# Shaping an antibody interface against L-rhamnose mutarotase

The target is L-rhamnose mutarotase from Alphaproteobacteria: MDLAAESATLEAYDDAHATGQTPRAVIKALHRHGIAEMEIFRAGHRLVMILHLGEEFDPAGLAESERTDPDLAAWQLRMTTLQRAPFGDGEPWPEAHAVFRLSDHLSNKEMT

The starting antibody Fv is: VH: QVQLVQSGAEVKKPGASVKVSCKASGYTFTGYDAHWVRQAPGQGLEWMGEIWTRYGYTNYNEKFKSRVTMTRDTSTSTVYMELSSLRSEDTAVYYCARETETLFLDLWGQGTTVTVSS VL: DIQMTQSPSSLSASVGDRVTITCRASQGVGLQLAWYQQKPGKAPKLLIYSASTLHTGVPSRFSGSGSGTDFTFTISSLQPEDIATYYCQQGFLLPWTFGQGTKLEIK

Here is the predicted structure of the unmutated complex.
């Protein structure tokens, strides 16, 4: 995900996600649909999101809530005014593939 | 039946602590978060805080944050609210209530009267 | 904190009257507003959530409208059992805040 590169846009995004500033409906929808944790990191205008999924993860239910709940729809609309698809194909959060994980290189049998 | 049943009335002296219990029955306890709301005599409703029953996360009204602790026991389907360093202005009815996915309080306990007097 | 101001603070009306109570938020709360009824000696009872949606089992004479900062609660034809204090509550940001209440009496 990218933001428009204007400093006002970067500040608006950070402010909207500050503790106590994100609408409670958004926070509860994420939790109710099985997202145990969500972290969004910003470097300049580039965003990276990491999700920690619970056993009850329900992406279809979350998407339905975002379409049908007016407060979630308003939040999504507000976010689209700030956000830009990073690769020009309309995909706002393209799925990333893991290319390196240190624990994959560690083995009980390979050490020593 | 779906209900919240609170512990009985308490009389305390200033400086003491009180712990109120709220037992849920008739529904999946960890499926709904819990809130505490108090009401002083002749006054309106005041939100004290919440506890997320599945994970135990809490958020407190800043007014009470230094004196309130909310906990839960999923094995007994019970939430607790403890208020310390009691003052006479803490005299109130204390309610527990259940939050639904609509984000509002659809089920309330009967209330627990706490009286703080010297 | 979001301040919720109800008007009027008290109201007297006759059975059959249309009753209107307003609630104003100090900042926009979207549709995250509920109305509660509290009868003397009882816990509050949810009537309306999301500004205009009737909670299950609530009689159709109760209604709500509004968005943002200005909300209205209406009883279309007042009944004797509607004697209570009514509260609005915003659920948009923590801390949750209630209006000061409107005490409704029957003439």
């Amino acid at each position: 995900m990218d933001l428009a590169a204007e400093s006002a846009t970067l500040e608006a995004y950070d402010d909207a996600h500050a503790t106590g500033q994100t609408p409670r409906a958004v926070i509860k929808a994420l939790h109710r649909h099985g997202i145990a944790e969500m972290e969004i990191f910003r470097a300049g205008h580039r965003l990276v999101m990491i999700l920690h999924l619970g056993e009850e993860f329900d992406p279809a239910g979350l998407a339905e809530s975002e379409r049908t709940d007016p407060d979630l729809a308003a939040w999504q609309l507000r976010m689209t005014t700030l956000q830009r698809a990073p690769f020009g194909d309309g995909e706002p959060w393209p799925e990333a593939h893991a290319v390196f994980r240190l624990s994959d290189h560690l083995s009980n049998k390979e050490m020593t | 039946q779906v209900q919240l049943v609170q512990s009985g009335a308490e009389v305390k002296k200033p400086g003491a602590s009180v712990k109120v219990s709220c037992k849920a029955s008739g529904y999946t306890f960890t499926g709904y978060d819990a809130h505490w709301v108090r009401q002083a005599p002749g006054q309106g409703l005041e939100w004290m805080g919440e506890i997320w029953t599945r994970y135990g996360y809490t958020n407190y009204n800043e007014k009470f944050k230094s004196r309130v602790t909310m906990t839960r026991d999923t094995s007994t389907s019970t939430v607790y609210m403890e208020l310390s360093s009691l003052r006479s202005e803490d005299t109130a009815v204390y309610y527990c209530a259940r939050e639904t996915e609509t984000l509002f309080l659809d089920l309330w306990g009967q209330g627990t009267t706490v009286t703080v007097s010297s | 904190d979001i301040q919720m101001t109800q008007s009027p603070s008290s109201l007297s009306a006759s059975v059959g009257d249309r009753v209107t109570i307003t609630c104003r938020a100090s900042q926009g709360v979207g549709l995250q507003l509920a109305w509660y009824q509290q009868k003397p000696g009882k816990a509050p009872k949810l009537l309306i959530y999301s500004a205009s949606t009737l909670h299950t089992g609530v009689p159709s004479r109760f209604s709500g409208s509004g968005s943002g900062t200005d909300f209205t609660f209406t009883i279309s034809s007042l009944q004797p059992e509607d004697i209570a204090t009514y509260y609005c509550q915003q659920g948009f940001l923590l801390p949750w805040t209630f209006g000061q209440g409107t005490k409704l009496e029957i003439k």

All structures and effects on binding are computed predictions, not measurements.

## The CDR-H3 loop

The first trial makes the swap H:E99D (H: and L: mark the heavy and light chains, target residues have no prefix, and each chain is numbered sequentially). The glutamate forms salt bridges with R24, K28 and R32 along a target helix. Predicted stability is essentially unchanged, so the starting design remains the template, the best design so far. Aspartate reaches only K28, which suggests that the other bridges are dispensable.

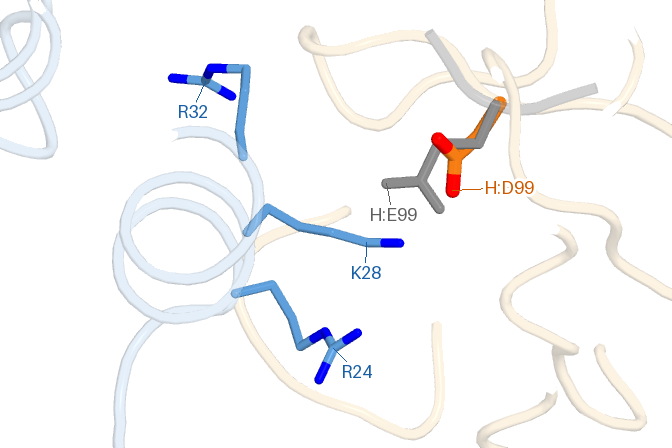
H:E99D beside R24, K28 and R32, with the old side chain gray, the new one orange and target residues blue. These views use one predicted model apiece and draw its polar contacts as dashes; the text counts only contacts that most of the models share.

Trial 2, H:T102R, replaces a threonine with no persistent target contact. The swap is predicted to stabilize the complex and enters the template. Arginine rests against D69, while H:E99 and L:W96 lose their hold on R24. The new contact may contribute, but so might removing a β-branched residue from the loop.

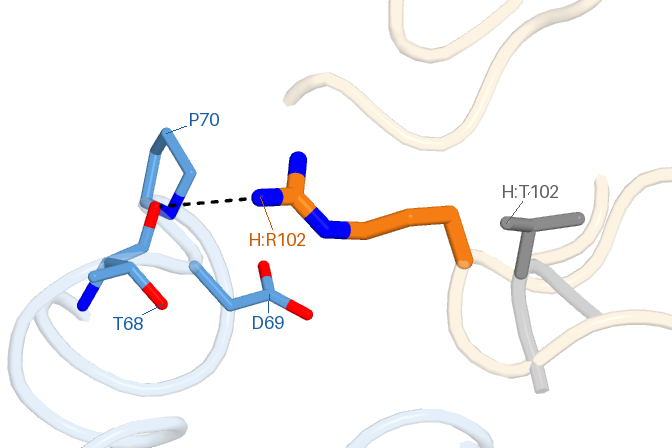
H:T102R near T68, D69 and P70.

## CDR-H2 and CDR-L3 around the basic helix

Trial 3 combines H:R54S, H:R102K and L:F92Y. The arginines meet E56 and D69 respectively, and the phenylalanine lies against P23 with a backbone hydrogen bond to R24. The set is expected neither to help nor to hurt, and is dropped. Tyrosine preserves both contacts while serine and lysine make none, so neither arginine appears essential.

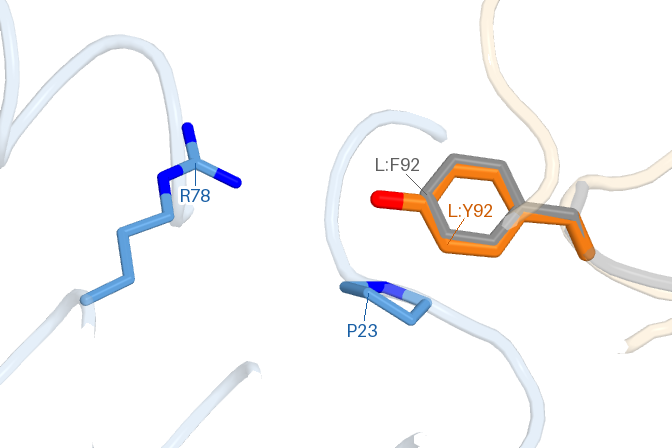
L:F92Y with P23 and R78.

In trial 4, H:W52Y, H:R54H and L:L94Q alter a tryptophan spanning I27, K28 and H31, the salt bridge to E56, and a leucine against R24. Together they are predicted to destabilize the complex and are discarded. No reliable binding geometry emerges, though reduced nonpolar coverage of the helix is a plausible cause.

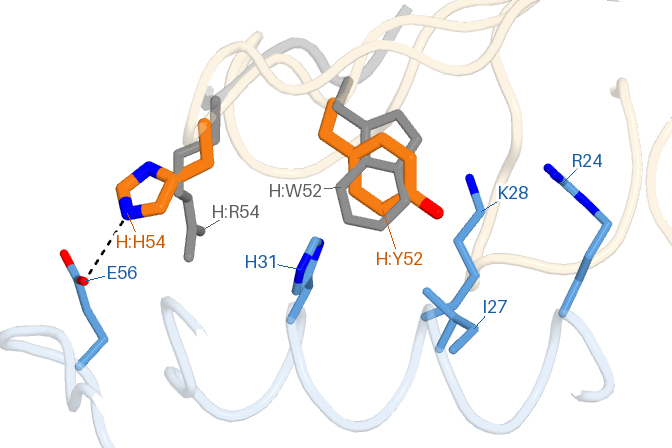
H:W52Y and H:R54H among R24, I27, K28, H31 and E56.

Trial 5 pairs H:R54E, at the E56 bridge, with L:F92I, at the ring against P23. This is expected to hurt, and the template stands. The antibody's placement is uncertain, but glutamate could repel E56, and isoleucine lacks the aromatic face that suits proline.

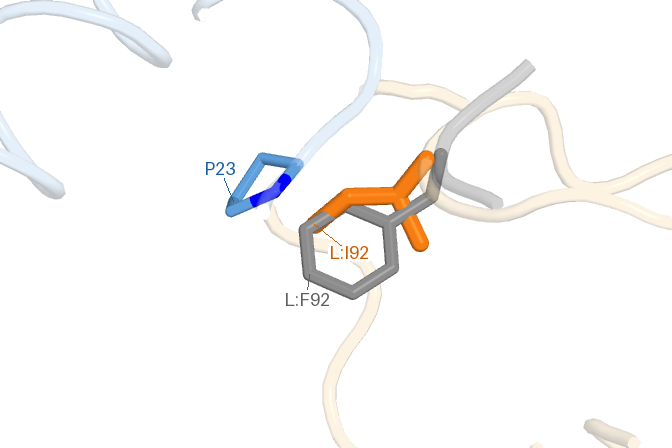
L:F92I beside P23.

Trial 6 introduces L:L93R and L:L94F where leucines contact Q21 and R24. The pair is predicted to destabilize the complex severely and is rejected. New contacts cannot be assigned; added positive charge near R24, or a bulky ring against it, may be responsible.

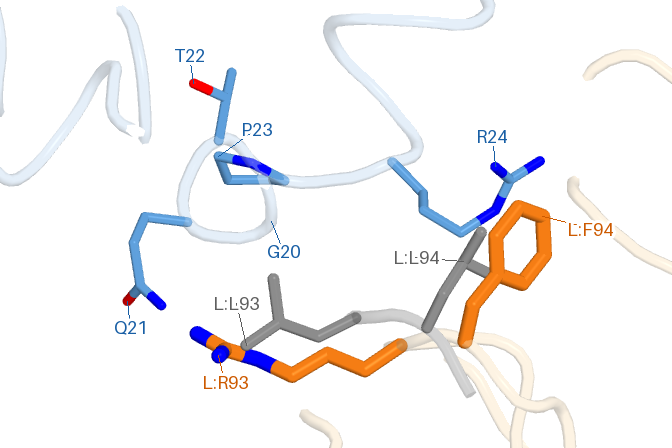
L:L93R and L:L94F along G20 to R24.

Trial 7 makes H:R54P, H:Y57I and H:R102L, whose original residues bridge to E56, graze A36 and lean on D69, respectively. The combination is expected to hurt and is not kept. Without a dependable structure the cause stays open, although proline might distort CDR-H2.

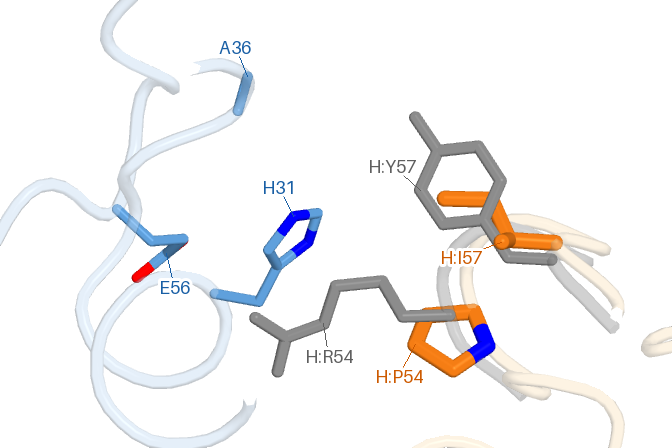
H:R54P and H:Y57I near H31, A36 and E56.

Trial 8 brings together H:Y55F, H:E101D and L:L93N. The tyrosine brushes H31, the glutamate holds R32 through packing, a salt bridge and a backbone hydrogen bond, and the leucine covers Q21. Destabilization is predicted, so the template stays. The binding mode is unresolved, but shorter reach toward R32 or lost packing at Q21 could account for this.

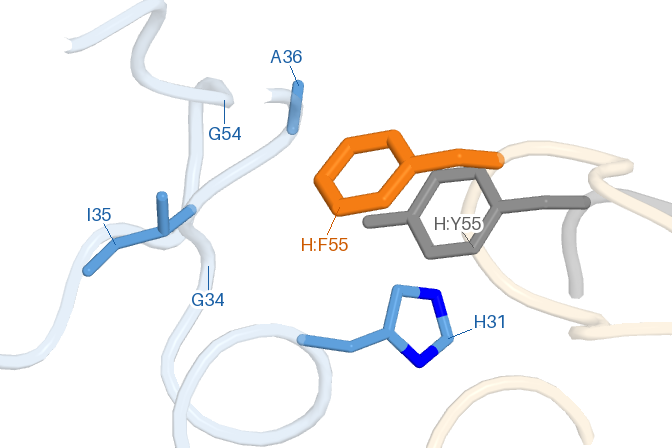
H:Y55F with H31, G34, I35 and A36.

Trial 9 repeats H:Y55F, now with H:Y57F, removing the hydroxyls from rings that skim H31 and A36. Predicted stability holds level, and neither swap is adopted. Both phenylalanines settle against H31. This tolerance points toward the other two swaps as the trouble in trial 8.

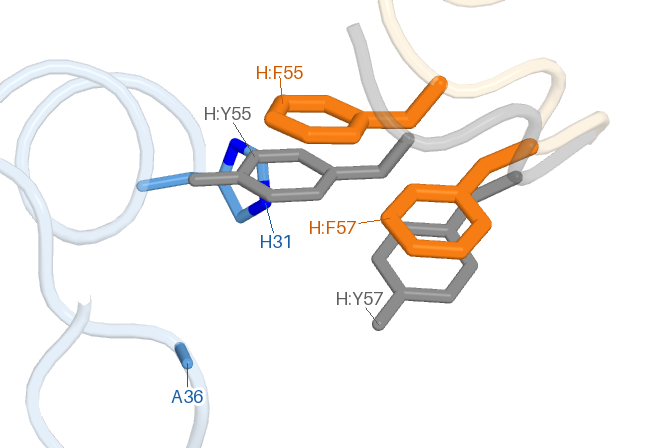
H:Y55F and H:Y57F beside H31 and A36.

## CDR-L1 and the edges of the site

Trial 10 applies L:L31Y and L:Q32S. The leucine contacts P70 and makes a backbone hydrogen bond to D71, while the glutamine touches and hydrogen-bonds D71. The pair is expected to help and joins the template. Tyrosine retains the leucine's contacts, and serine engages D71 through both backbone and side chain. A ring against proline and a compact donor beside aspartate may each contribute.

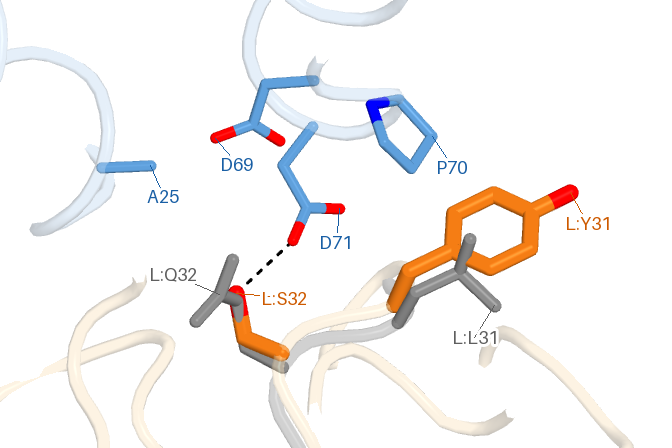
L:L31Y and L:Q32S with A25, D69, P70 and D71.

In trial 11, H:Y55I and L:F92Y change rings now lying against H31 and P23. No appreciable effect is predicted, leaving the template as it is. The new tyrosine behaves like phenylalanine. Isoleucine scarcely reaches H31, but H:R54 gains a hydrogen bond there, perhaps compensating.

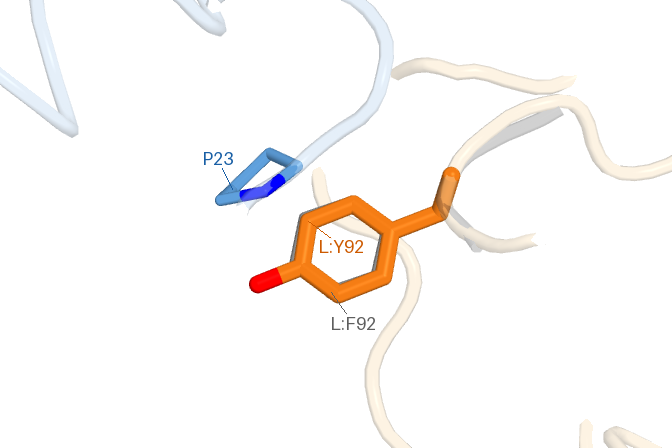
L:F92Y next to P23.

Trial 12 couples H:E99Q, at a salt bridge to K28, with L:G30Y, at a glycine just touching D71. The expected effect is neutral, and both are set aside. Glutamine hydrogen-bonds K28, tyrosine reaches A74 and R78, and H:R102 bonds to the T68 backbone. These additions may offset the lost charge pairing.

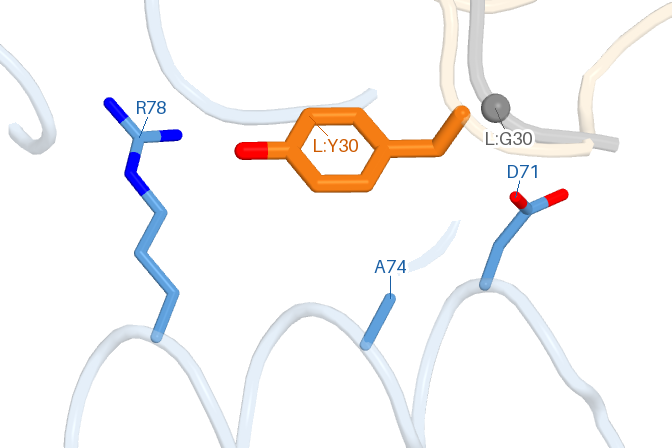
L:G30Y near D71, A74 and R78.

## Heavy-chain contacts with H31 and D69

Trial 13 comprises H:Y55I, H:F104E and L:W96Y. The tyrosine sits against H31, the phenylalanine has no lasting target contact, and the tryptophan grazes R24. The set is predicted to stabilize the complex and is carried forward. Contacts at these positions hardly change; elsewhere, H:R102 gains a salt bridge to D69 and H:E99 loses its packing against K28. The contacts do not clearly explain the gain.

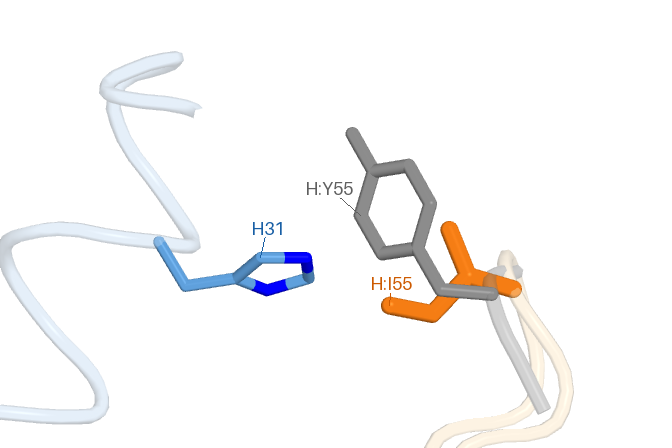
H:Y55I beside H31.

Trial 14 tests H:W52H and L:L94E, replacing the tryptophan across I27, K28 and H31 and the leucine on R24. The swaps are expected to hurt and are discarded. Glutamate forms a salt bridge with R24, but histidine retains only K28, and H:R102 no longer packs against D69. As in trial 4, lost nonpolar surface probably matters, though neither trial separates the two positions.

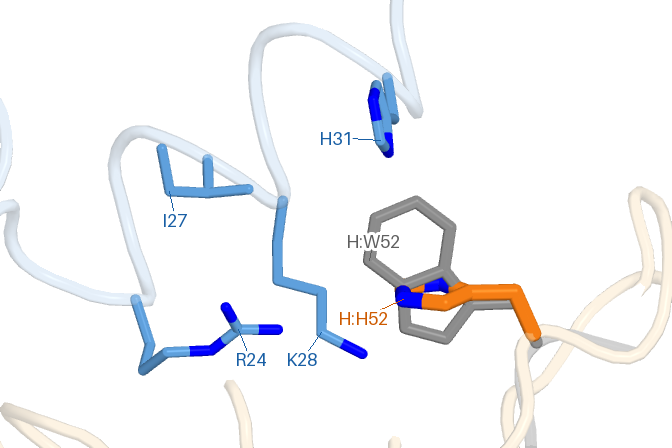
H:W52H with R24, I27, K28 and H31.

In trial 15, H:R102A removes the arginine paired with D69, and L:G91S enlarges a glycine at the fringe of R24. The complex is predicted to be about as stable, and the template is retained. Alanine makes no contact and serine stays marginal, again suggesting that the D69 interaction is optional.

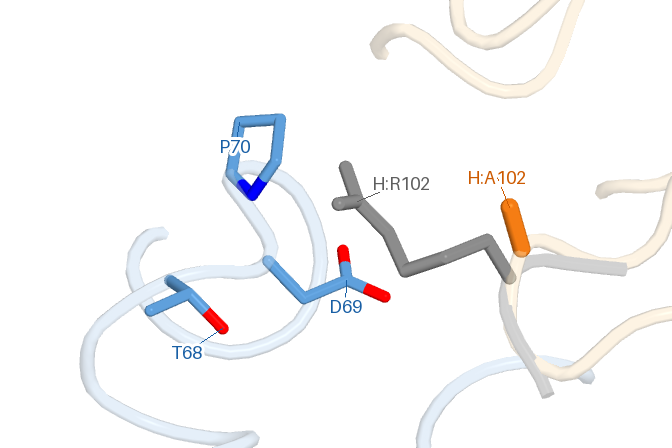
H:R102A near T68, D69 and P70.

Trial 16 joins H:H35R, at a position without sustained target contact, to L:L93M, at the leucine on Q21. Neither benefit nor harm is expected, and the pair is dropped. Arginine remains unengaged, and methionine only brushes G20, Q21 and R24. Hydrogen bonds from L:Y96 to R24 and from H:R102 to the T68 backbone may balance the looser packing.

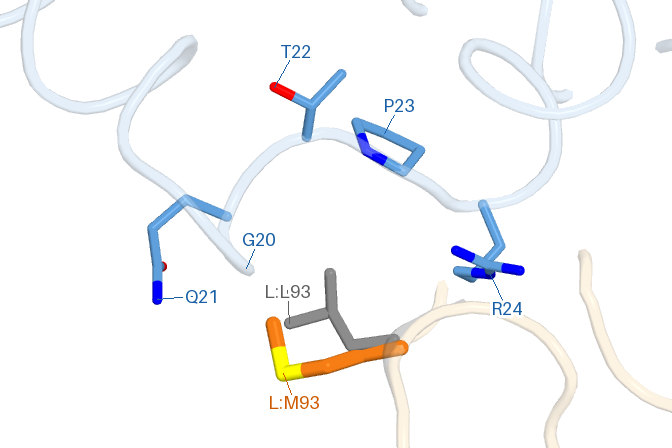
L:L93M along G20 to R24.

Trial 17 makes H:R54S and H:T100G. By now the arginine only skims H31 and E56, and the threonine only skims R32. The swaps are predicted to stabilize the complex and pass into the template. Serine hydrogen-bonds H31, while glycine makes no contact but may relax CDR-H3. Neither earns sole credit, particularly as H:R54S formed no such bond in trial 3.

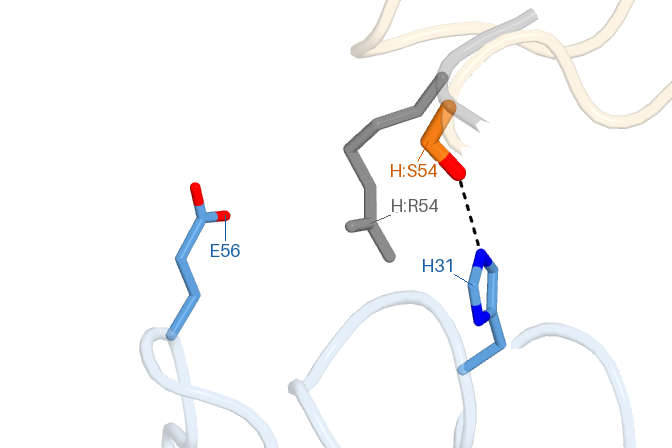
H:R54S with H31 and E56.

Trial 18 combines H:E101L, at a glutamate held against R32 with a backbone hydrogen bond, and L:F92Y, at the ring on P23. Little change is predicted, and the template stands. Tyrosine again preserves the contacts. Leucine loses the hydrogen bond but still lies along R32, so packing may suffice there.

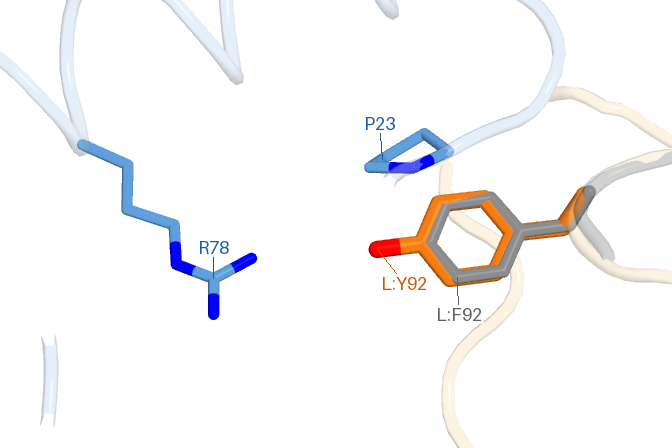
L:F92Y near P23 and R78.

## The assembled interface

The best design is the template from trial 17, carrying H:R54S, H:Y55I, H:T100G, H:T102R, H:F104E, L:L31Y, L:Q32S and L:W96Y. Its complex is predicted to be far more stable than the starting one, with moderate confidence in the modelled interface.

Its sequence is: VH: QVQLVQSGAEVKKPGASVKVSCKASGYTFTGYDAHWVRQAPGQGLEWMGEIWTSIGYTNYNEKFKSRVTMTRDTSTSTVYMELSSLRSEDTAVYYCAREGERLELDLWGQGTTVTVSS VL: DIQMTQSPSSLSASVGDRVTITCRASQGVGYSLAWYQQKPGKAPKLLIYSASTLHTGVPSRFSGSGSGTDFTFTISSLQPEDIATYYCQQGFLLPYTFGQGTKLEIK

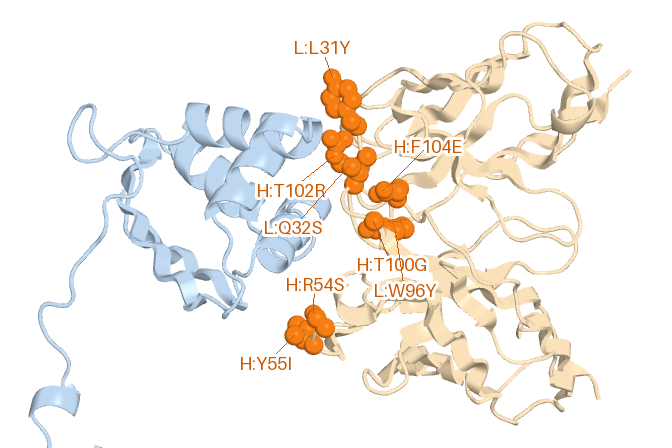
The whole final complex, with the target pale blue, the binder pale orange and side chains that differ from the start as orange spheres.

The predictions favor a binder that meets the basic helix with both charge and nonpolar surface. Acidic H:D33, H:E50 and H:E99 pair with K28, and H:E50 also with R24, although the first two were never varied. The broad ring of H:W52 and the leucines H:L103, L:L93 and L:L94 cover the helix and the loop before it. Small, polar H:S54 and hydrophobic H:I55 meet H31, while H:101 appears to need enough side chain to lie against R32. Aromatic rings at L:92 and L:31 suit P23 and P70, and a short donor at L:32 suits D71. Arginine is preferred to threonine at H:102, yet its D69 contact seems replaceable.

The predictions disfavor designs that shrink H:W52 while making L:L94 polar, and most strongly those pairing arginine at L:93 with phenylalanine at L:94. Glutamate or proline at H:54, isoleucine at L:92, aspartate at H:101 and asparagine at L:93 also warrant caution, though each was tried only alongside other swaps.